# Side-chain changes in a minibinder against a Paracoccaceae cupin

The target was a cupin domain-containing protein from Paracoccaceae.

Target sequence: MSAVNRWVLGELMAGISDLRTIANVSTAQFEPMQIKGAVCDDVWWFNISFDEVSGRGSYLMIMAPGSFSAPHRHLGMEEFYVLDGEMVDFDGTIYGTGDFVSLKAGSQHQSTSPSGCKLIVTHHGKIRNLQPEEWDQAIDH

Starting binder sequence: MSLKKILKAYALAERLFKRIVKKKEENGVTLSPEVQSPLRDKIVRRNLFFFALADDDDDDDYRGV

Predicted structure:
Amino acid sequence: MSAVNRWVLGELMAGISDLRTIANVSTAQFEPMQIKGAVCDDVWWFNISFDEVSGRGSYLMIMAPGSFSAPHRHLGMEEFYVLDGEMVDFDGTIYGTGDFVSLKAGSQHQSTSPSGCKLIVTHHGKIRNLQPEEWDQAIDH
Amino acid sequence: MSLKKILKAYALAERLFKRIVKKKEENGVTLSPEVQSPLRDKIVRRNLFFFALADDDDDDDYRGV
């Protein structure tokens, strides 16, 4: 076995423990969500695999009672599973514990959690926050 | 943010607030004025904050649902 093969094999032999992240909604150490350095006091998250550069990956999320998301457009598919609690979308649709929600690219919405919720969220692309004029045109559709 | 955008943000917050109250009433929950007032205030403040971020030319990604 050549020295080159040994070095390559060492690099390729990174074990599963180096390539694995485990998240448990009951024990995860959630951090406050930040938007442009501003700390949100009512939304928390724990990263699993979300990459800010690509806008792809998964994280755990806690929405405190009465918290809101920004009006936004999904540039890629977004999916989430409601682990606990409820979320209400701008059109009145209620997502409850056990619901899996799939939102196609191009969808635009704003949601809230009046009683609070816990989610697992997966992004397949970035989101874009909407300006008031954009949301005004979209809010009834 | 310009005054025009601020006024539109208020109008949008009021529309969202009314939908939430209506949905609660359809589900048998009548919100008291003591619950409604803080809810409306939070929606207004949150929307103004979010719209100010969207008005920024910096293309920051936002995590959310």

All structures were computed, and the effect of each mutation was inferred from a prediction of the interface rather than measured.

## Contacts near target Lys36 and Pro132

In round 1, p.Leu53Asp was predicted to impair binding. Leu53, in the binder's second helix, had rested against target Ile35 and Lys36 and made a backbone hydrogen bond to Lys36. The mutant could not be placed with confidence. Aspartate probably suited this nonpolar contact poorly, despite the nearby lysine, so the starting design remained the current lead.

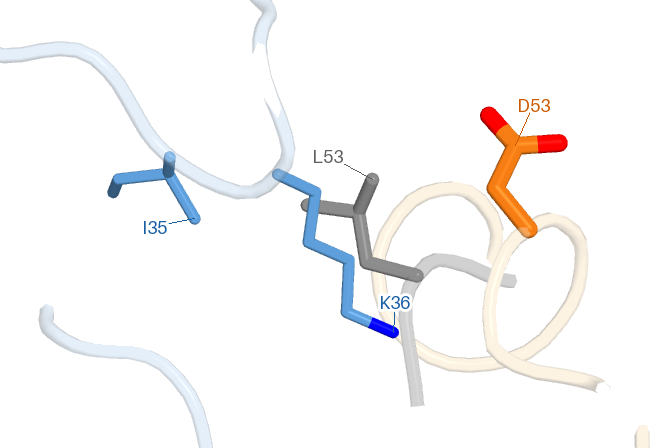
Binder p.Leu53Asp beside target Ile35 and Lys36, with the old side chain gray, the new one orange and target residues blue. The close-ups each come from a single predicted structure, whose polar contacts are dashed; the text follows the consensus of the predictions, so the two can differ.

Round 2 introduced p.Phe51Leu, which was expected to give a weaker binder. Phe51, on the same helix, had lain against target Pro71, Gln131, Pro132 and Trp135, and leucine yielded no reliable complex. Aromatic rings pack well on proline and tryptophan, suggesting that hydrophobicity alone was insufficient here.

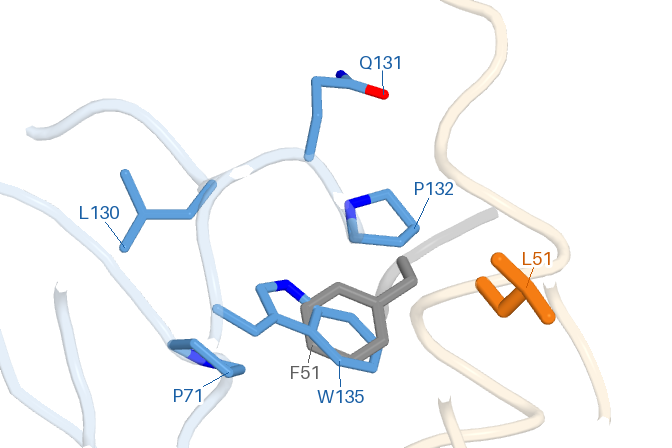
Binder p.Phe51Leu with target Pro71, Gln131, Pro132 and Trp135.

With p.Lys5Trp in round 3, predicted binding was unchanged. In the binder's first helix, tryptophan touched target Pro132 where lysine had touched Glu133, and binder Lys8 also lost Glu133. The ring apparently just traded contacts, and it was not kept.

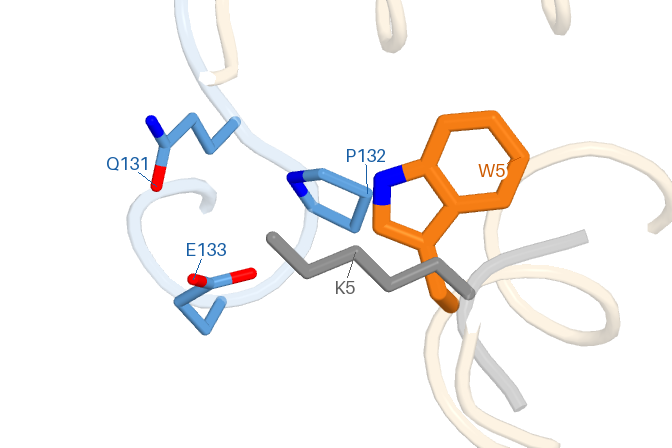
Binder p.Lys5Trp with target Gln131, Pro132 and Glu133.

Round 4, p.Lys8Arg, also left predicted binding about the same. Arginine preserved the positive charge, the packing on target Pro132, Glu133 and Asp136, and the salt bridge to Asp136. New contacts elsewhere, including a salt bridge from binder Lys24 to target Glu86, brought no evident benefit, and lysine stayed.

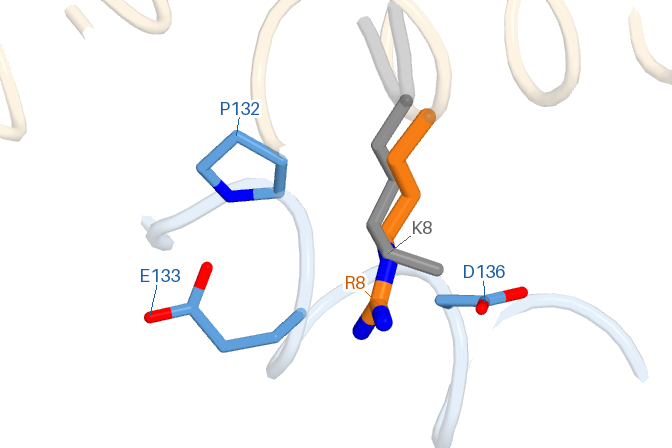
Binder p.Lys8Arg with target Pro132, Glu133 and Asp136.

The round 5 design, p.Lys5Asn/p.Arg19Lys/p.Leu39Ala/p.Tyr62Phe, was predicted to bind worse. Binder Lys5 had touched target Glu133, while Arg19 had formed a salt bridge to Asp140 and hydrogen bonds to the backbone of Phe90 and Ile139. Binder Leu39 and Tyr62 had only grazed the target. The mutant's position was uncertain, and no single mutation could be blamed.

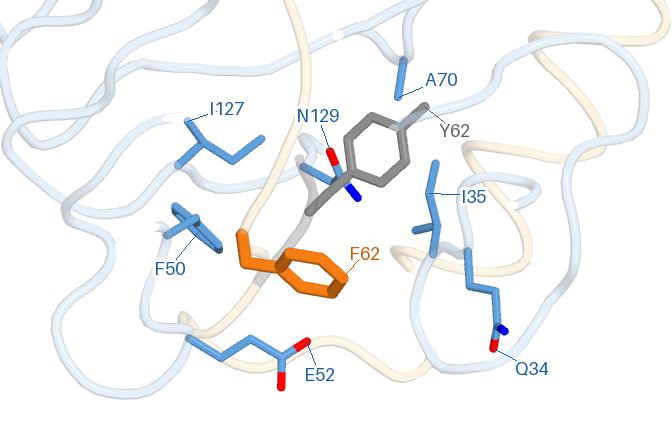
Binder p.Tyr62Phe with nearby target residues including Phe50, Glu52 and Ile127.

## The surface around target Phe68 and Gln110

Round 6 made the mutation p.Leu16Phe, and predicted binding was improved. Leucine at this first-helix position had reached only target Phe68. Phenylalanine kept that contact and extended to Asp89, Phe90, Gln110, Ser111 and Thr112. The larger ring probably filled space that leucine had left open, with aromatic partners in Phe68 and Phe90. This design became the current lead.

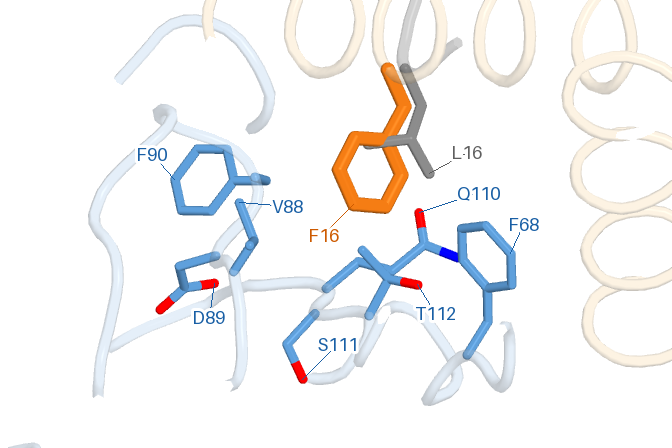
Binder p.Leu16Phe with target Phe68, Asp89, Phe90 and Gln110 to Thr112.

In round 7, p.Lys5Arg/p.Arg15Gly/p.Phe50Ile/p.Asp56Gln was expected to be a weaker binder than the current lead. Binder Phe50 had covered target Ile35 and Phe68 to Pro71, and binder Arg15 had paired with target Asp136 and Asp140. No dependable arrangement emerged. Losing the ring, losing the charge or destabilizing the first helix with glycine could each have contributed.

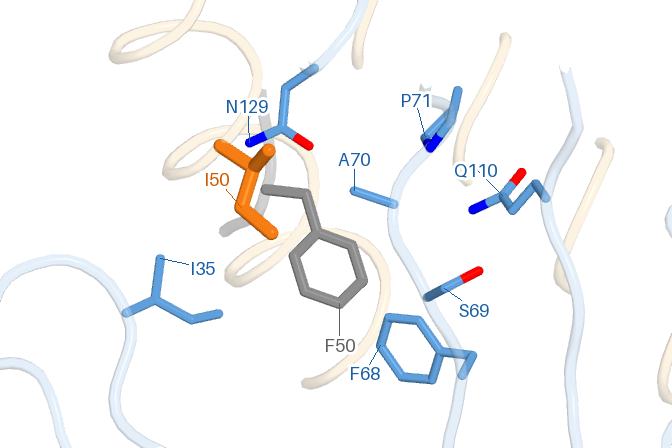
Binder p.Phe50Ile with target Ile35 and Phe68 to Pro71.

For p.Asn47Gln in round 8, predicted binding was reduced. Both amides hydrogen-bonded from the binder's second helix to target Gln110, so the contacts did not explain the result. The longer side chain may have fitted less comfortably, and asparagine was retained.

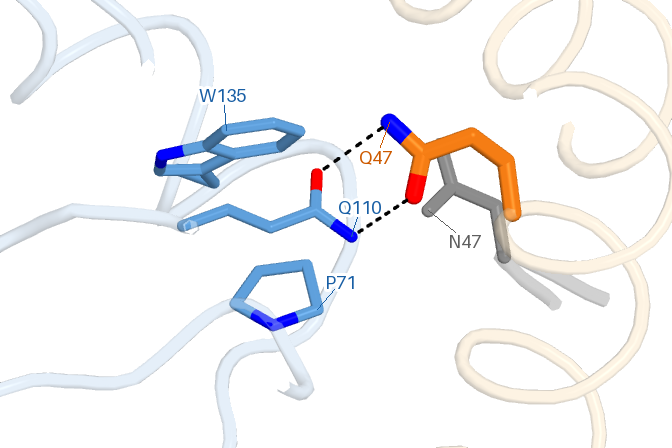
Binder p.Asn47Gln with target Pro71, Gln110 and Trp135.

## The binder's tail and the faces of its helices

Round 9 tested p.Tyr62Thr, with no appreciable change in predicted binding. Like tyrosine, threonine in the binder's tail lay against target Phe50, Glu52 and Lys126, so the ring seemed dispensable. Binder Asp61 gained a hydrogen bond to target Asn129, while binder Asp56 lost its backbone bond to target Lys36. The mutation was not adopted.

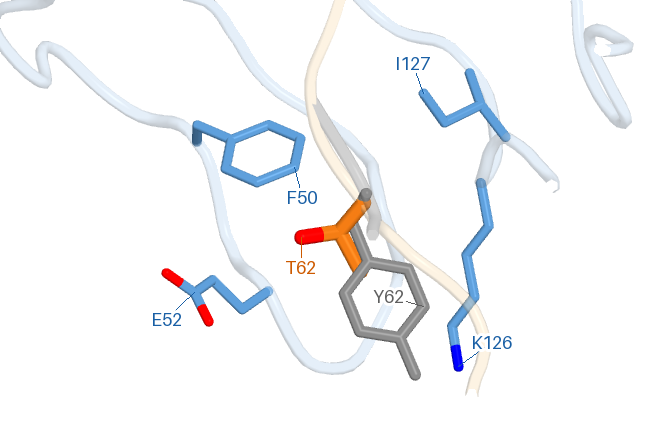
Binder p.Tyr62Thr with target Phe50, Glu52, Lys126 and Ile127.

In round 10, p.Lys8Arg/p.Leu12Tyr/p.Arg15Lys/p.Val65Gln was predicted to impair binding. The binder's terminal Val65 had sat among target Met61, Met87, Leu119 and Val121, a hydrophobic strand pocket likely to disfavor a polar amide. Binder Leu12 had packed on target Pro132, Trp135, Asp136 and Ile139, where tyrosine might have been too bulky. The model found no convincing complex. Only p.Lys8Arg had been tried alone, and it had been neutral.

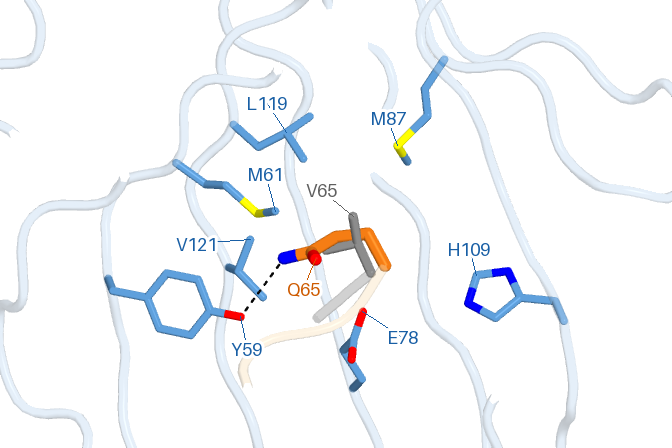
Binder p.Val65Gln with target residues including Met61, Met87, Leu119 and Val121.

Round 11 combined p.Leu12Trp/p.Lys42His/p.Phe49Ile/p.Asp55Ile, and the design was predicted to bind worse. Its placement was again unresolved. Tryptophan may have crowded the site beside target Pro132 and Trp135. However, the mutations also replaced binder Lys42, which had paired with target Asp42, and binder Phe49, which had touched target Ala38, so the cause remained open.

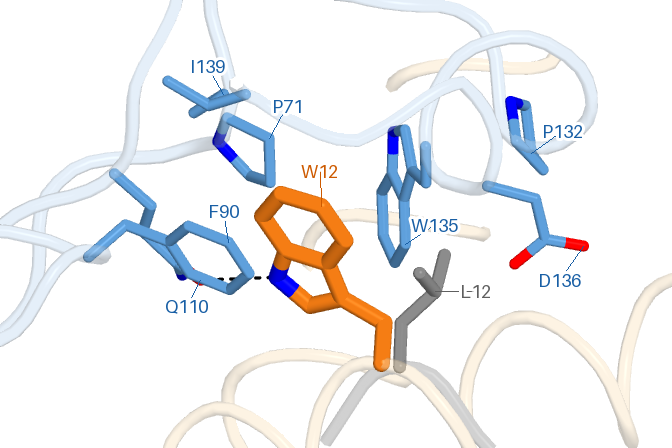
Binder p.Leu12Trp with target residues including Phe90, Pro132, Trp135 and Ile139.

The round 12 design, p.Leu12Ile/p.Arg19Asn/p.Asp55Glu/p.Asp61Gly, was expected to be a much stronger binder. Binder Ile12 kept target Pro132 and Trp135 and exchanged Asp136 and Ile139 for Phe90. Binder Asn19 gave up arginine's bonds to target Ile139 and Asp140, instead hydrogen-bonding to the Phe90 backbone and touching Asp91. Binder Glu55 and Gly61 made only marginal contact.

Elsewhere, binder Arg15 lost its salt bridge to target Asp136 and settled on Phe90, and binder Lys5 paired with target Glu133. The first helix may have gained by engaging the Phe90 loop more closely, although no mutation could be credited individually. All four were carried forward in the current lead.

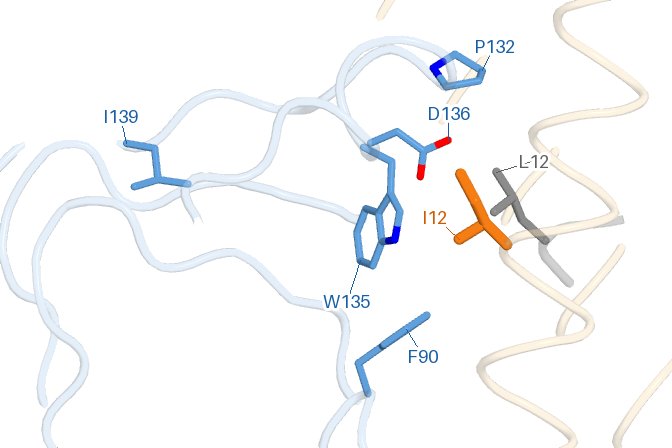
Binder p.Leu12Ile with target Phe90, Pro132, Trp135, Asp136 and Ile139.

With p.Ala9Tyr/p.Lys23Ile/p.Phe50Asn/p.Gly61Lys in round 13, predicted binding was greatly reduced. Binder Ala9 and Gly61 had scarcely met the target, and Lys23 had touched target Gly92. The broadest contact at stake was that of binder Phe50 with target Ile35 and Phe68 to Pro71, which a small polar asparagine would be unlikely to replace. That explanation was tentative, since the mutations came together and gave no trustworthy structure.

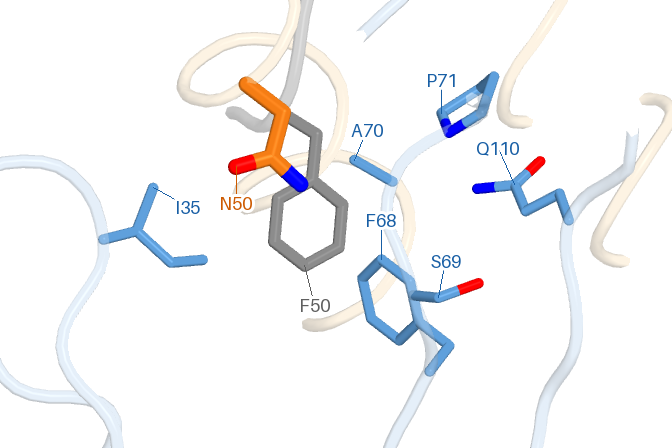
Binder p.Phe50Asn with target Ile35, Phe68 to Pro71 and Gln110.

In round 14, p.Phe16Leu/p.Ile20Val/p.Asn27Arg/p.Arg63Met was predicted to bind far worse. Binder Leu16 lost target Asp89, Phe90 and Ser111, while binder Ile12 also lost Phe90. Binder Arg63 had lain against target Met33, Trp45, Phe50 and Tyr59 and paired with Glu52. Methionine kept only Met33 of these and turned toward Ile35, Cys40, Val43 and Ser69.

New packing by binder Val20 and a salt bridge from binder Arg27 to target Glu86 did not compensate. Round 6 suggested that reverting position 16 explained part of the loss, but the share due to Arg63 was unknown.

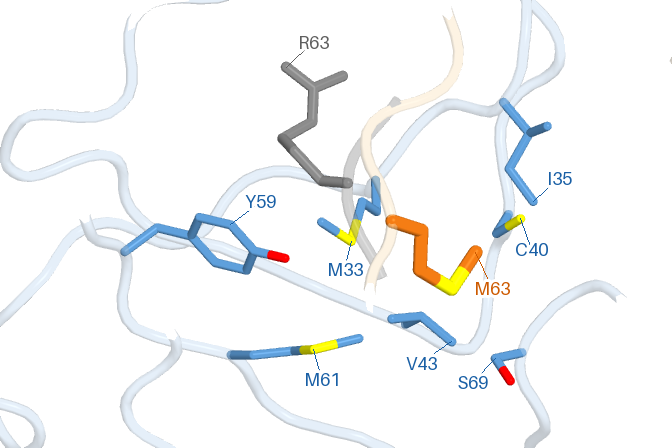
Binder p.Arg63Met with target residues including Met33, Ile35, Cys40, Val43 and Tyr59.

## The acidic loop and the second helix

Round 15, p.Asp58Asn, left predicted binding unchanged. Aspartate in this binder loop had only brushed target Lys36, and asparagine made no persistent contact. The charge apparently mattered little, and the current lead stood.

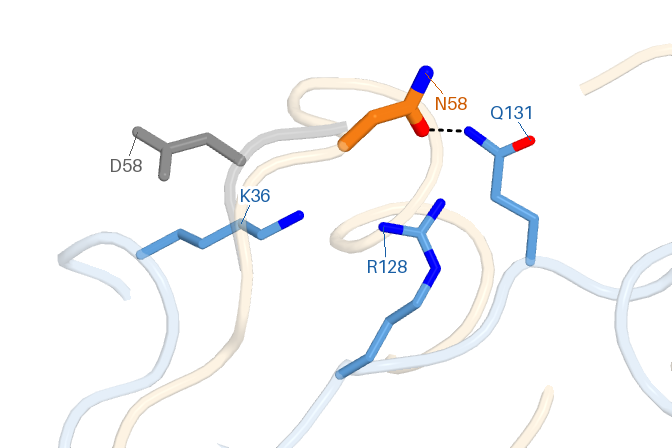
Binder p.Asp58Asn with target Lys36, Arg128 and Gln131.

In round 16, p.Phe51Tyr was predicted to bind about as well as the current lead. Binder Tyr51 preserved the packing on target Pro71, Leu130, Gln131 and Pro132, adding a hydrogen bond to Trp135 and a backbone bond to Gln131. Taken with round 2, this suggested that the aromatic ring mattered and the hydroxyl was merely tolerated. Phenylalanine was kept.

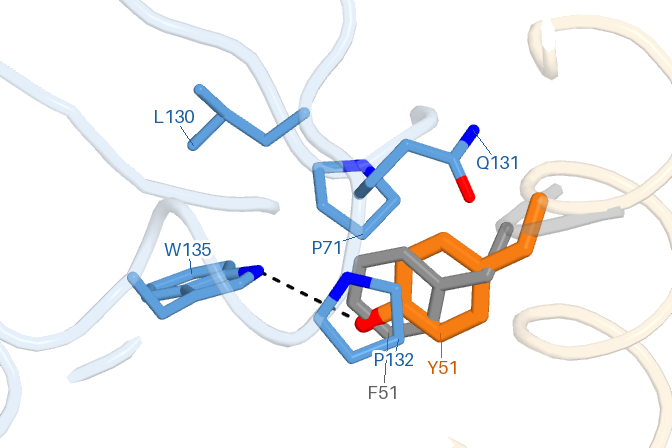
Binder p.Phe51Tyr with target Pro71, Leu130 to Pro132 and Trp135.

Predicted binding was likewise unchanged by p.Asp58Pro in round 17. Proline lightly touched target Lys36 and Arg128. Binder Ala54 lost its contacts with target Gln131, while binder Lys5 gained a hydrogen bond to it. Position 58 thus seemed to accept even a conformationally restricted residue, though the mutation was not carried forward.

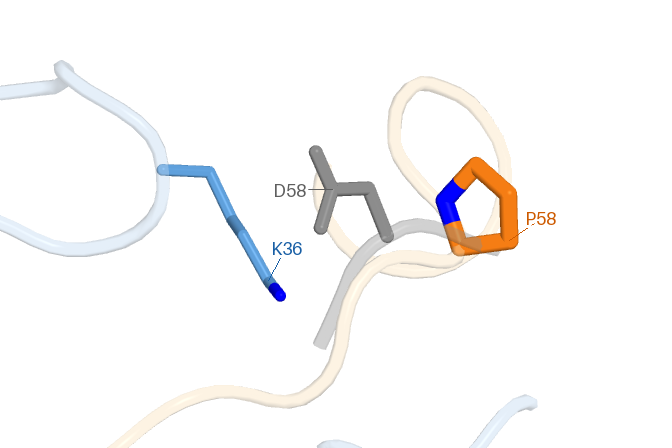
Binder p.Asp58Pro with target Lys36.

Round 18 introduced p.Lys42Arg/p.Arg46Asn/p.Ala54Gly/p.Asp60Asn, with essentially no effect on predicted binding. Binder Arg42 and Asn46 still touched target Phe68, but lost the hydrogen bond to Gly66 and the salt bridge to Asp42, respectively. Binder Gly54 kept only its backbone bond to target Gln131, and Asn60 remained peripheral. The lost contacts appeared dispensable, unless the changes offset one another, and the current lead was retained.

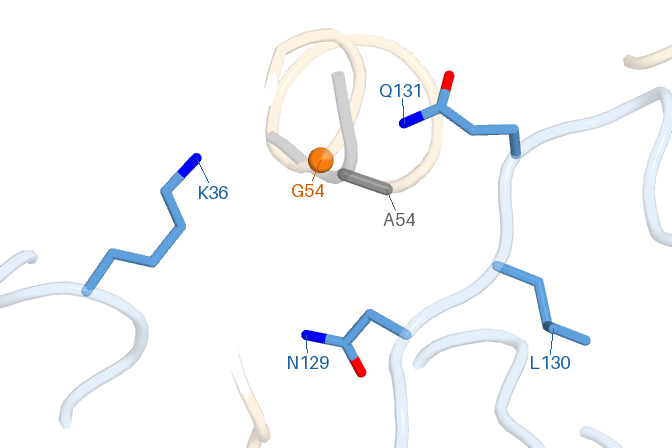
Binder p.Ala54Gly with target Lys36 and Asn129 to Gln131.

## The complete interface

The best design was that of round 12, carrying p.Leu12Ile/p.Leu16Phe/p.Arg19Asn/p.Asp55Glu/p.Asp61Gly. It was predicted to bind far better than the starting design, and its interface was modelled with confidence.

Final binder sequence: MSLKKILKAYAIAERFFKNIVKKKEENGVTLSPEVQSPLRDKIVRRNLFFFALAEDDDDDGYRGV

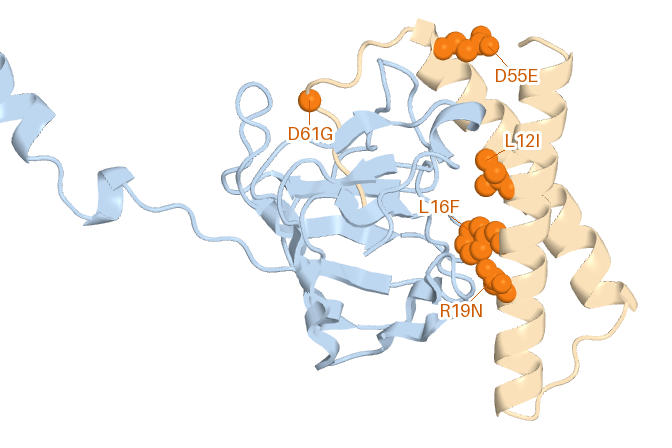
The final complex, with the target pale blue, the binder pale orange and side chains that differ from the start shown as orange spheres.

## What the target wants from a binder

The predictions chiefly favored well-fitted nonpolar packing. Single mutations supported phenylalanine at binder position 16, against target Phe68 and Phe90, and phenylalanine or tyrosine at 51, against target Pro71 and Pro132. They also favored leucine over aspartate at 53, beside target Ile35, and asparagine over glutamine at 47, facing target Gln110.

Evidence from combined mutations was less direct. It favored a compact aliphatic residue at binder position 12 together with asparagine at 19, both on target Phe90. It also supported keeping binder Phe50 over the target's Phe68 to Pro71 loop, Arg63 among its aromatic residues and Glu52, and Val65 in its hydrophobic strand pocket.

Binder positions 5, 8, 58 and 62 tolerated the single mutations tried, and extra hydrogen bonds or salt bridges did not reliably improve predicted binding. The changes to avoid were a negative charge at 53 and loss of the ring at 16 or 51, and, more tentatively, bulky aromatics at 12, loss of the ring at 50, methionine at 63 and a polar side chain at 65.